# Fitting a minibinder to a response regulatory domain

A surface that mixes greasy, polar and charged groups poses a chemical problem: a binder has to cover the nonpolar patches without leaving buried polar atoms unpaired. This site, on a bacterial response regulatory domain-containing protein, combined helices bearing basic and aliphatic side chains with a loop rich in asparagine.

Target sequence: MTLLYSIIESPAHPDLSDLYRRLGLRELKFTSQRKAIAHLKKEAPDWVVAEFFYGYGNNYAGINVSNLDVFLHSQRKYAPDARVIVLAGPQDRPHVDKLTALFDIHAVLPLPLDTGEMRRALTT

Starting minibinder, 67 residues: GRYDEEEIEEIIDDFTDFWLGMSPLKVPARVLRRLVREVIEKNPDAGFNELKHKFIDEAVKWYKAHN

At the outset, binder helix 1 lay mainly against the target's helices, while helix 3 ran along the target loop containing Y60 and N64. Each trial made one or more swaps in the template, meaning the best design so far. All structures and outcomes here were computed rather than measured.

## 1. F15D

The F15D variant was predicted to bind far more weakly than the template. Binder F15, in helix 1, had rested on target V70, and with aspartate there no reliable binding pose emerged. Placing a charge against a nonpolar side chain was probably too costly.

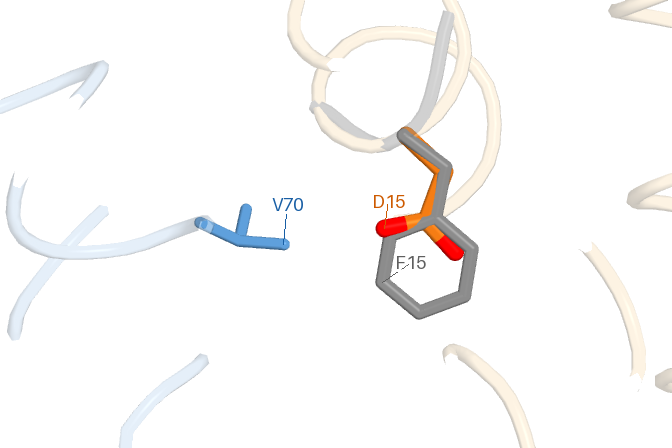
F15D overlaid on the template's pose, with the old side chain gray, the new one orange and target V70 blue. Throughout, dashed lines are the polar contacts of just the one model drawn; the text counts only contacts that most of the models share.

## 2. D14Y

With D14Y, the binder's predicted affinity fell sharply. Binder D14, in helix 1, had formed a salt bridge with target K41, whereas the variant could not be placed with confidence. The bulky ring may have crowded the target's helices.

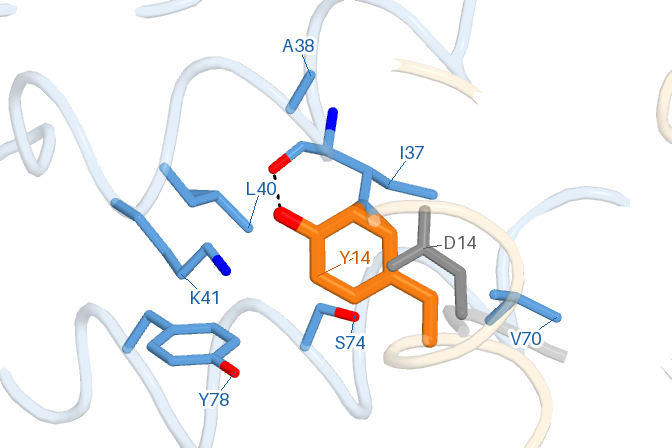
D14Y among target I37, K41, V70, S74 and Y78.

## 3. F15L+D17Q

For modelled binding, F15L+D17Q was harmful. In binder helix 1, L15 still met target V70. Binder Q17 kept the backbone hydrogen bond to target H73, but the salt bridge with target K77 became a hydrogen bond. Elsewhere, binder K52 lost its salt bridge to target D69, although new packing reached target I63 and A61. Either the smaller hydrophobe or the missing charge could have been responsible.

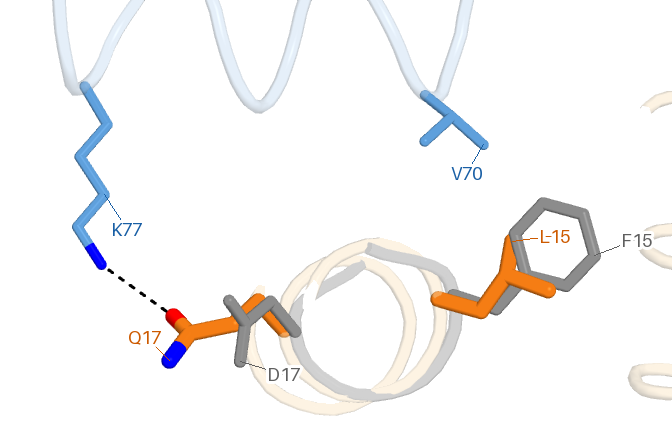
F15L+D17Q beside target V70 and K77.

## 4. D57T

Our model estimated that D57T left binding about the same. Binder D57, in helix 3, had only grazed target N58, and threonine made no lasting contact. Binder V60 also lost touch with that asparagine, apparently at little cost. The starting design remained the template.

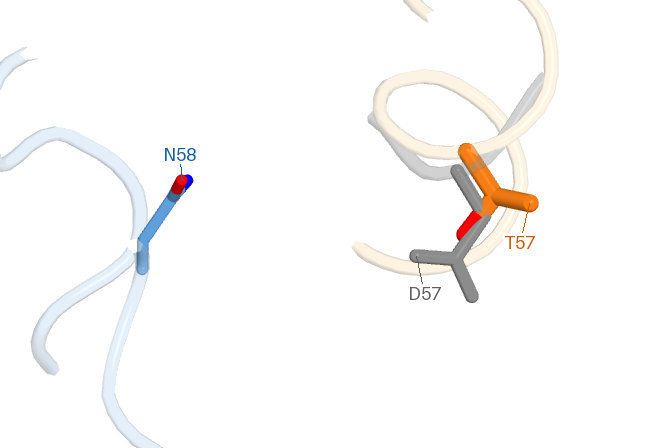
D57T near target N58.

## 5. H53N

Upon H53N, the complex was predicted to form more readily. In binder helix 3, asparagine preserved histidine's hydrogen bond to target N64 and added packing against target Y56. The compact amide plausibly fitted this stretch better, even though binder K52 lost its salt bridge to target D69 and binder V60 left target N58. This variant became the template.

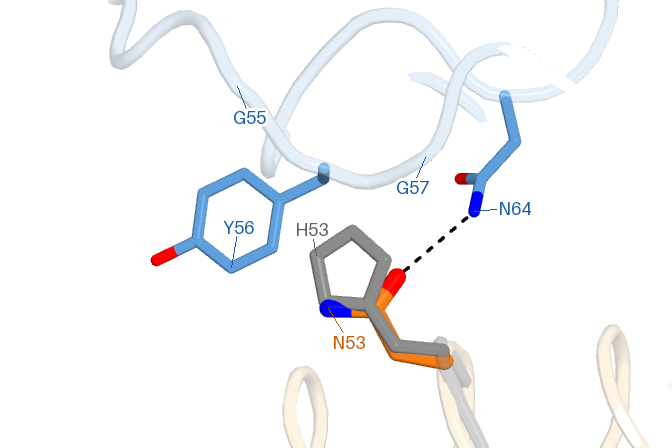
H53N beside target G55, Y56, G57 and N64.

## 6. L25D

The L25D variant's computed binding was far weaker than the template's. Binder L25, in the loop after helix 1, had leaned on target Y60, and the variant found no dependable pose. In this template, a carboxylate apparently could not stand in for that packing.

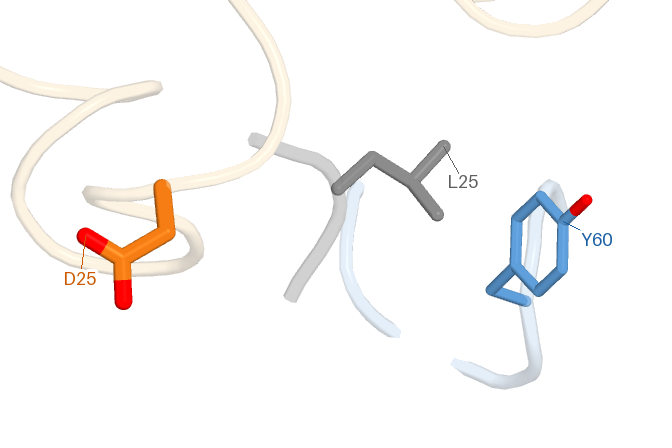
L25D overlaid on the template's pose near target Y60.

## 7. W19Y+L25D

When the binder was modified by W19Y+L25D, its predicted affinity rose. Binder W19, in helix 1, had lacked a steady contact. Now Y19 brushed target Y60, and binder D25 hydrogen-bonded to that same tyrosine in place of leucine's packing. Binder D14, F18 and M22 gained packing on target I37, N64 and L102, respectively.

Since L25D alone had fared so badly, W19Y made the difference in its presence, perhaps because the smaller ring let the binder loop settle. W19Y was never tried alone. Both swaps entered the template.

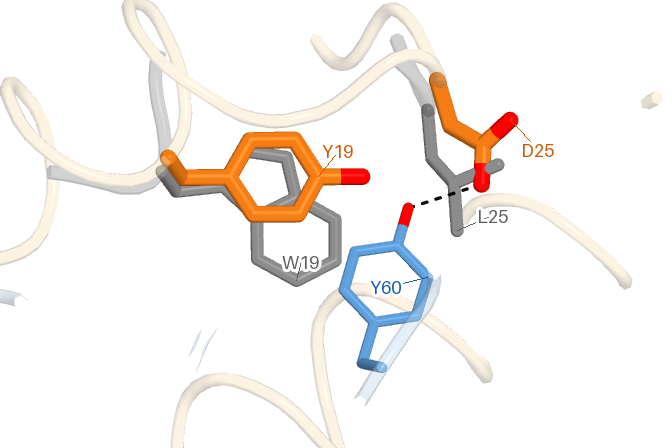
W19Y+L25D around target Y60.

## 8. F18D

For predicted binding, F18D was very harmful. Binder F18, in helix 1, had nestled against target N64, D69, V70 and H73, and its replacement left no credible pose. Aspartate likely both uncovered this patch and repelled target D69.

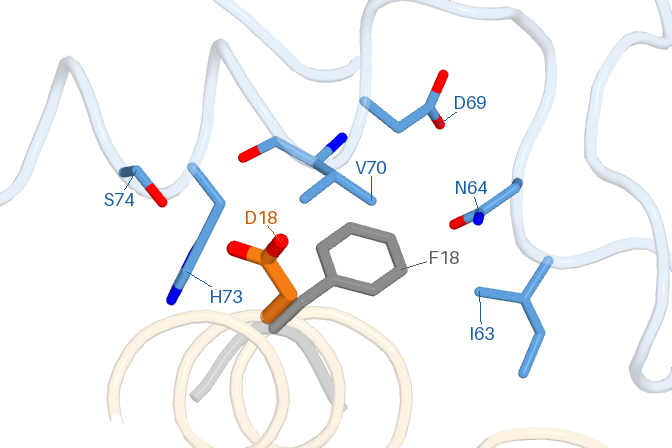
F18D among target I63, N64, D69, V70 and H73.

## 9. N43Y

Our model estimated that N43Y made essentially no difference to binding. Neither side chain at this binder loop position engaged the target consistently, so the ring presumably had nothing to cover. The swap was not kept.

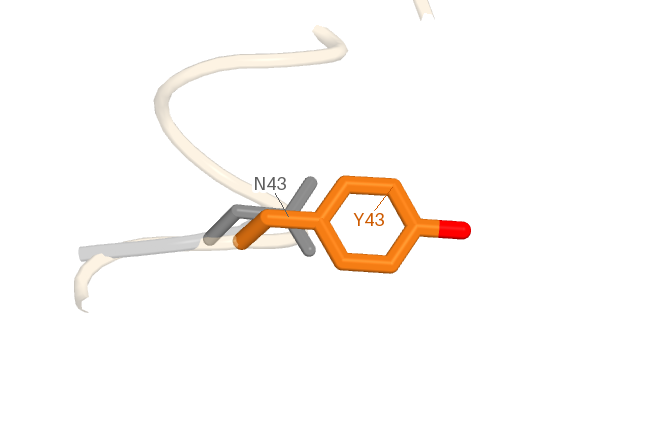
N43Y, with no target residue close enough to draw.

## 10. M22R

Upon M22R, the complex was expected to form far less readily. Binder M22, in helix 1, had lain among target I63, H73, L102 and F103, while the arginine variant had no well-defined placement. This largely nonpolar cluster probably offered little compensation for stripping water from a charged group.

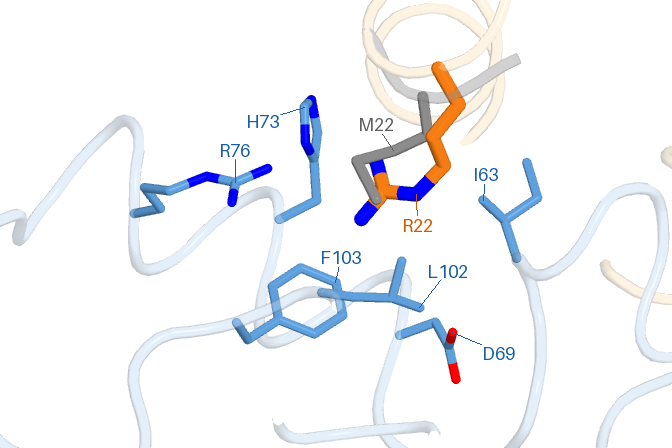
M22R overlaid on the template's pose among target I63, H73, L102 and F103.

## 11. P24L+N49Q

The P24L+N49Q variant was modelled as binding much more weakly than the template. Binder loop residue P24 had covered target Y60 and A61, and binder N49, in helix 3, had packed against target Y56 and hydrogen-bonded to its backbone. No trustworthy pose remained. Lost proline rigidity or an overlong amide might explain this, but the swaps were not separated.

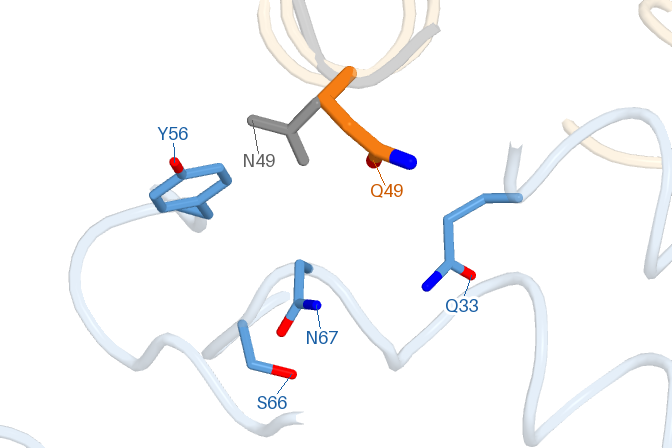
N49Q overlaid on the template's pose near target Q33, Y56, S66 and N67.

## 12. D14P+Y19R

With D14P+Y19R, computed affinity dropped steeply. Binder D14 had touched target I37 and paired with target K41, while binder Y19 had skimmed target Y60. The variant's placement was uncertain. Proline may have disrupted helix 1, or arginine may have undone the accommodation of binder D25.

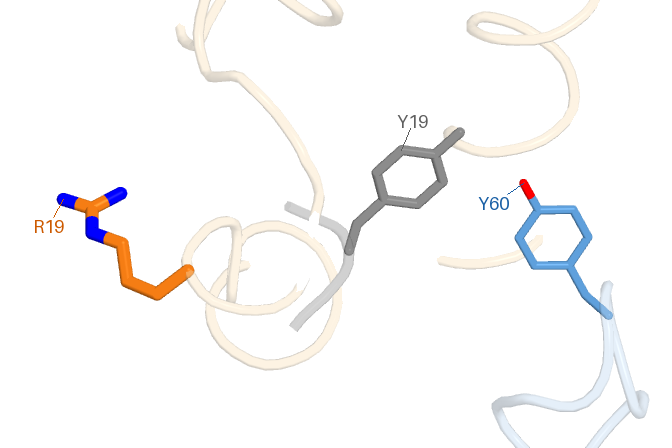
Y19R overlaid on the template's pose near target Y60.

## 13. D17Q+D25F

For expected binding, D17Q+D25F was detrimental. Binder Q17 retained the backbone hydrogen bond to target H73 but gave up the salt bridge to target K77. Binder F25 packed against target Y60 and A61, replacing aspartate's hydrogen bond. Binder N49 and K52 also lost their bonds to the backbone of target Y56, though helix 3 gained contacts with target Y60 and N67. Both variants containing D17Q had fared worse, which suggested, without isolating it, a role for that charge.

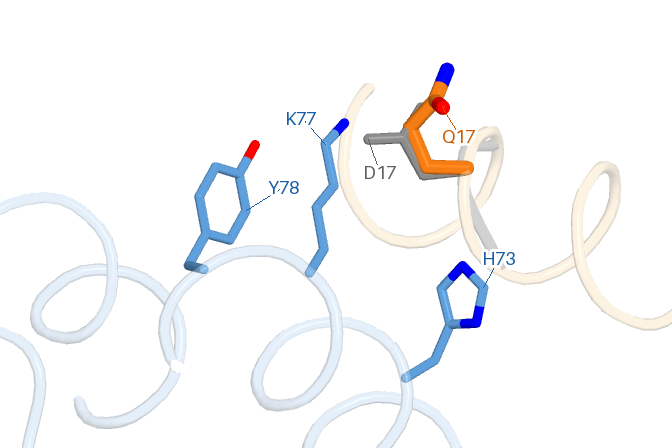
D17Q beside target H73, K77 and Y78.

## 14. E10D+F48R

Our model estimated that E10D+F48R greatly diminished binding. Binder E10, in helix 1, had formed a salt bridge with target R34, and binder F48, in helix 3, had sat against target Q33, R34, I37 and V70. The variant yielded no convincing pose. Arginine beside target R34 was plausibly repulsive, but the shortened acid could also have contributed.

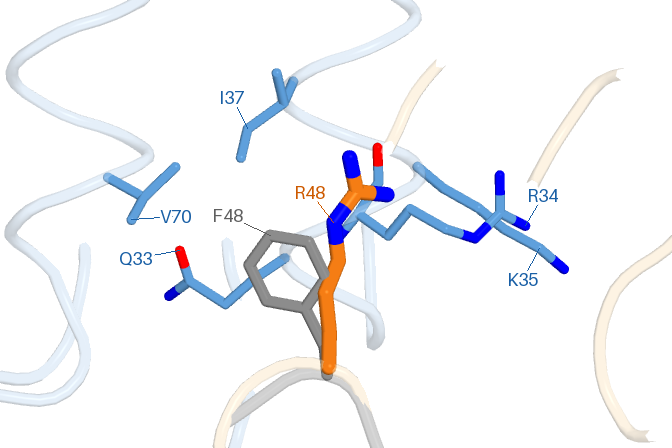
F48R overlaid on the template's pose near target Q33, R34, I37 and V70.

## 15. F18Q

Upon F18Q, the modelled complex formed much less readily. With binder F18 no longer covering target N64, D69, V70 and H73, the pose became unreliable. Glutamine is neutral, so charge repulsion could not be the whole explanation for this position's sensitivity.

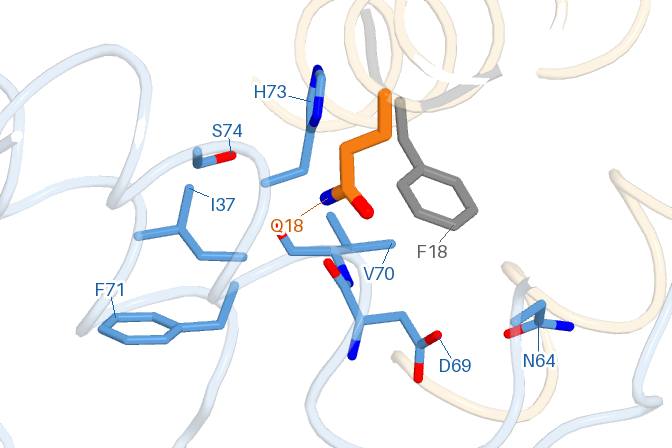
F18Q overlaid on the template's pose among target N64, D69, V70 and H73.

## 16. F18I

The F18I variant's predicted binding was far below the template's. Binder I18 still reached target D69, V70 and H73, but not N64. Binder D14 and M22 lost packing on target I37 and H73, respectively, and binder N49 lost its bond to target Y56, although binder K52 regained its salt bridge to target D69. Hydrophobicity alone seemed insufficient, and all three replacements pointed to a need for phenylalanine's broad, flat ring.

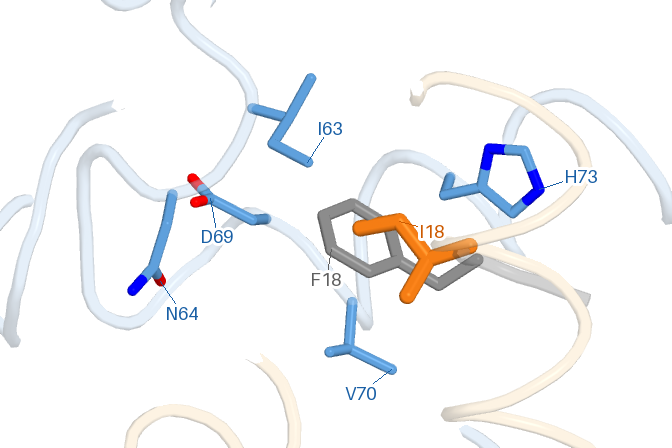
F18I among target I63, N64, D69, V70 and H73.

## 17. D14N

With D14N, predicted affinity held about steady. Binder N14 lacked the salt bridge to target K41 and made only glancing contact with target I37, V70 and S74. That bridge therefore looked dispensable, making bulk the likelier problem with D14Y. The template kept D14.

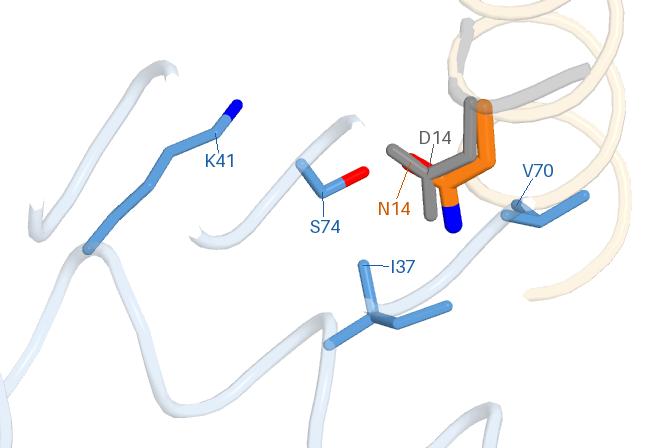
D14N near target I37, K41, V70 and S74.

## 18. K52L

For computed binding, K52L was severely harmful. Binder K52, in helix 3, had hydrogen-bonded to target N64 and the backbones of target Y56 and S66, while packing against target N64 and V70. Of these, leucine kept only V70, and binder M22 also lost target H73 and F103. Lysine probably suited this spot because its long chain delivered hydrogen-bond donors to a cluster of oxygen atoms. The swap was dropped.

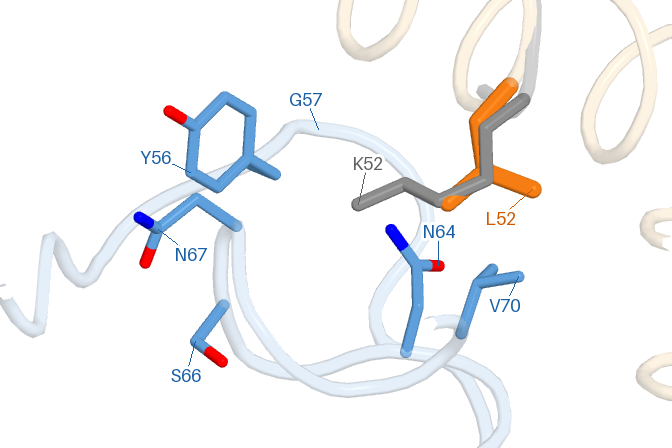
K52L among target Y56, N64, S66 and V70.

## The resulting design

The best design came from trial 7 and carried W19Y+L25D+H53N. It was predicted to bind far better than the start, with a confidently modelled interface.

Final sequence: GRYDEEEIEEIIDDFTDFYLGMSPDKVPARVLRRLVREVIEKNPDAGFNELKNKFIDEAVKWYKAHN

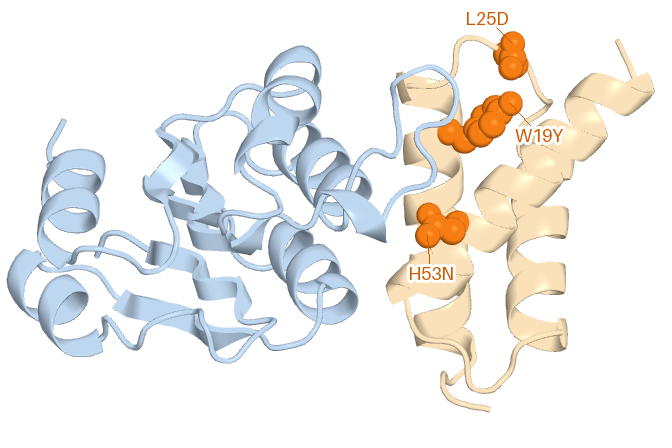
The whole final complex, with the target pale blue, the binder pale orange and the W19Y+L25D+H53N side chains as orange spheres.

## What this target wants from a binder

The predictions favored a nonpolar core: binder F18 over target V70 and H73, binder F15 on target V70, and binder M22 against target I63, L102 and F103. Binder F48 probably belonged to this core, although it was never changed alone.

Around target Y56 and N64, they favored hydrogen-bonding side chains, namely a long lysine at binder position 52 and a compact asparagine at 53. Near target Y60, binder D25 was favored only alongside Y19. An acid at binder position 17, facing target K77, appeared useful on less direct evidence, while binder position 14 accepted a small polar residue with or without charge. Binder positions 43 and 57 tolerated the swaps tried.

The predictions argued against charges in the nonpolar core, giving up the ring at binder position 18, a bulky ring at 14, and a purely greasy side chain at 52.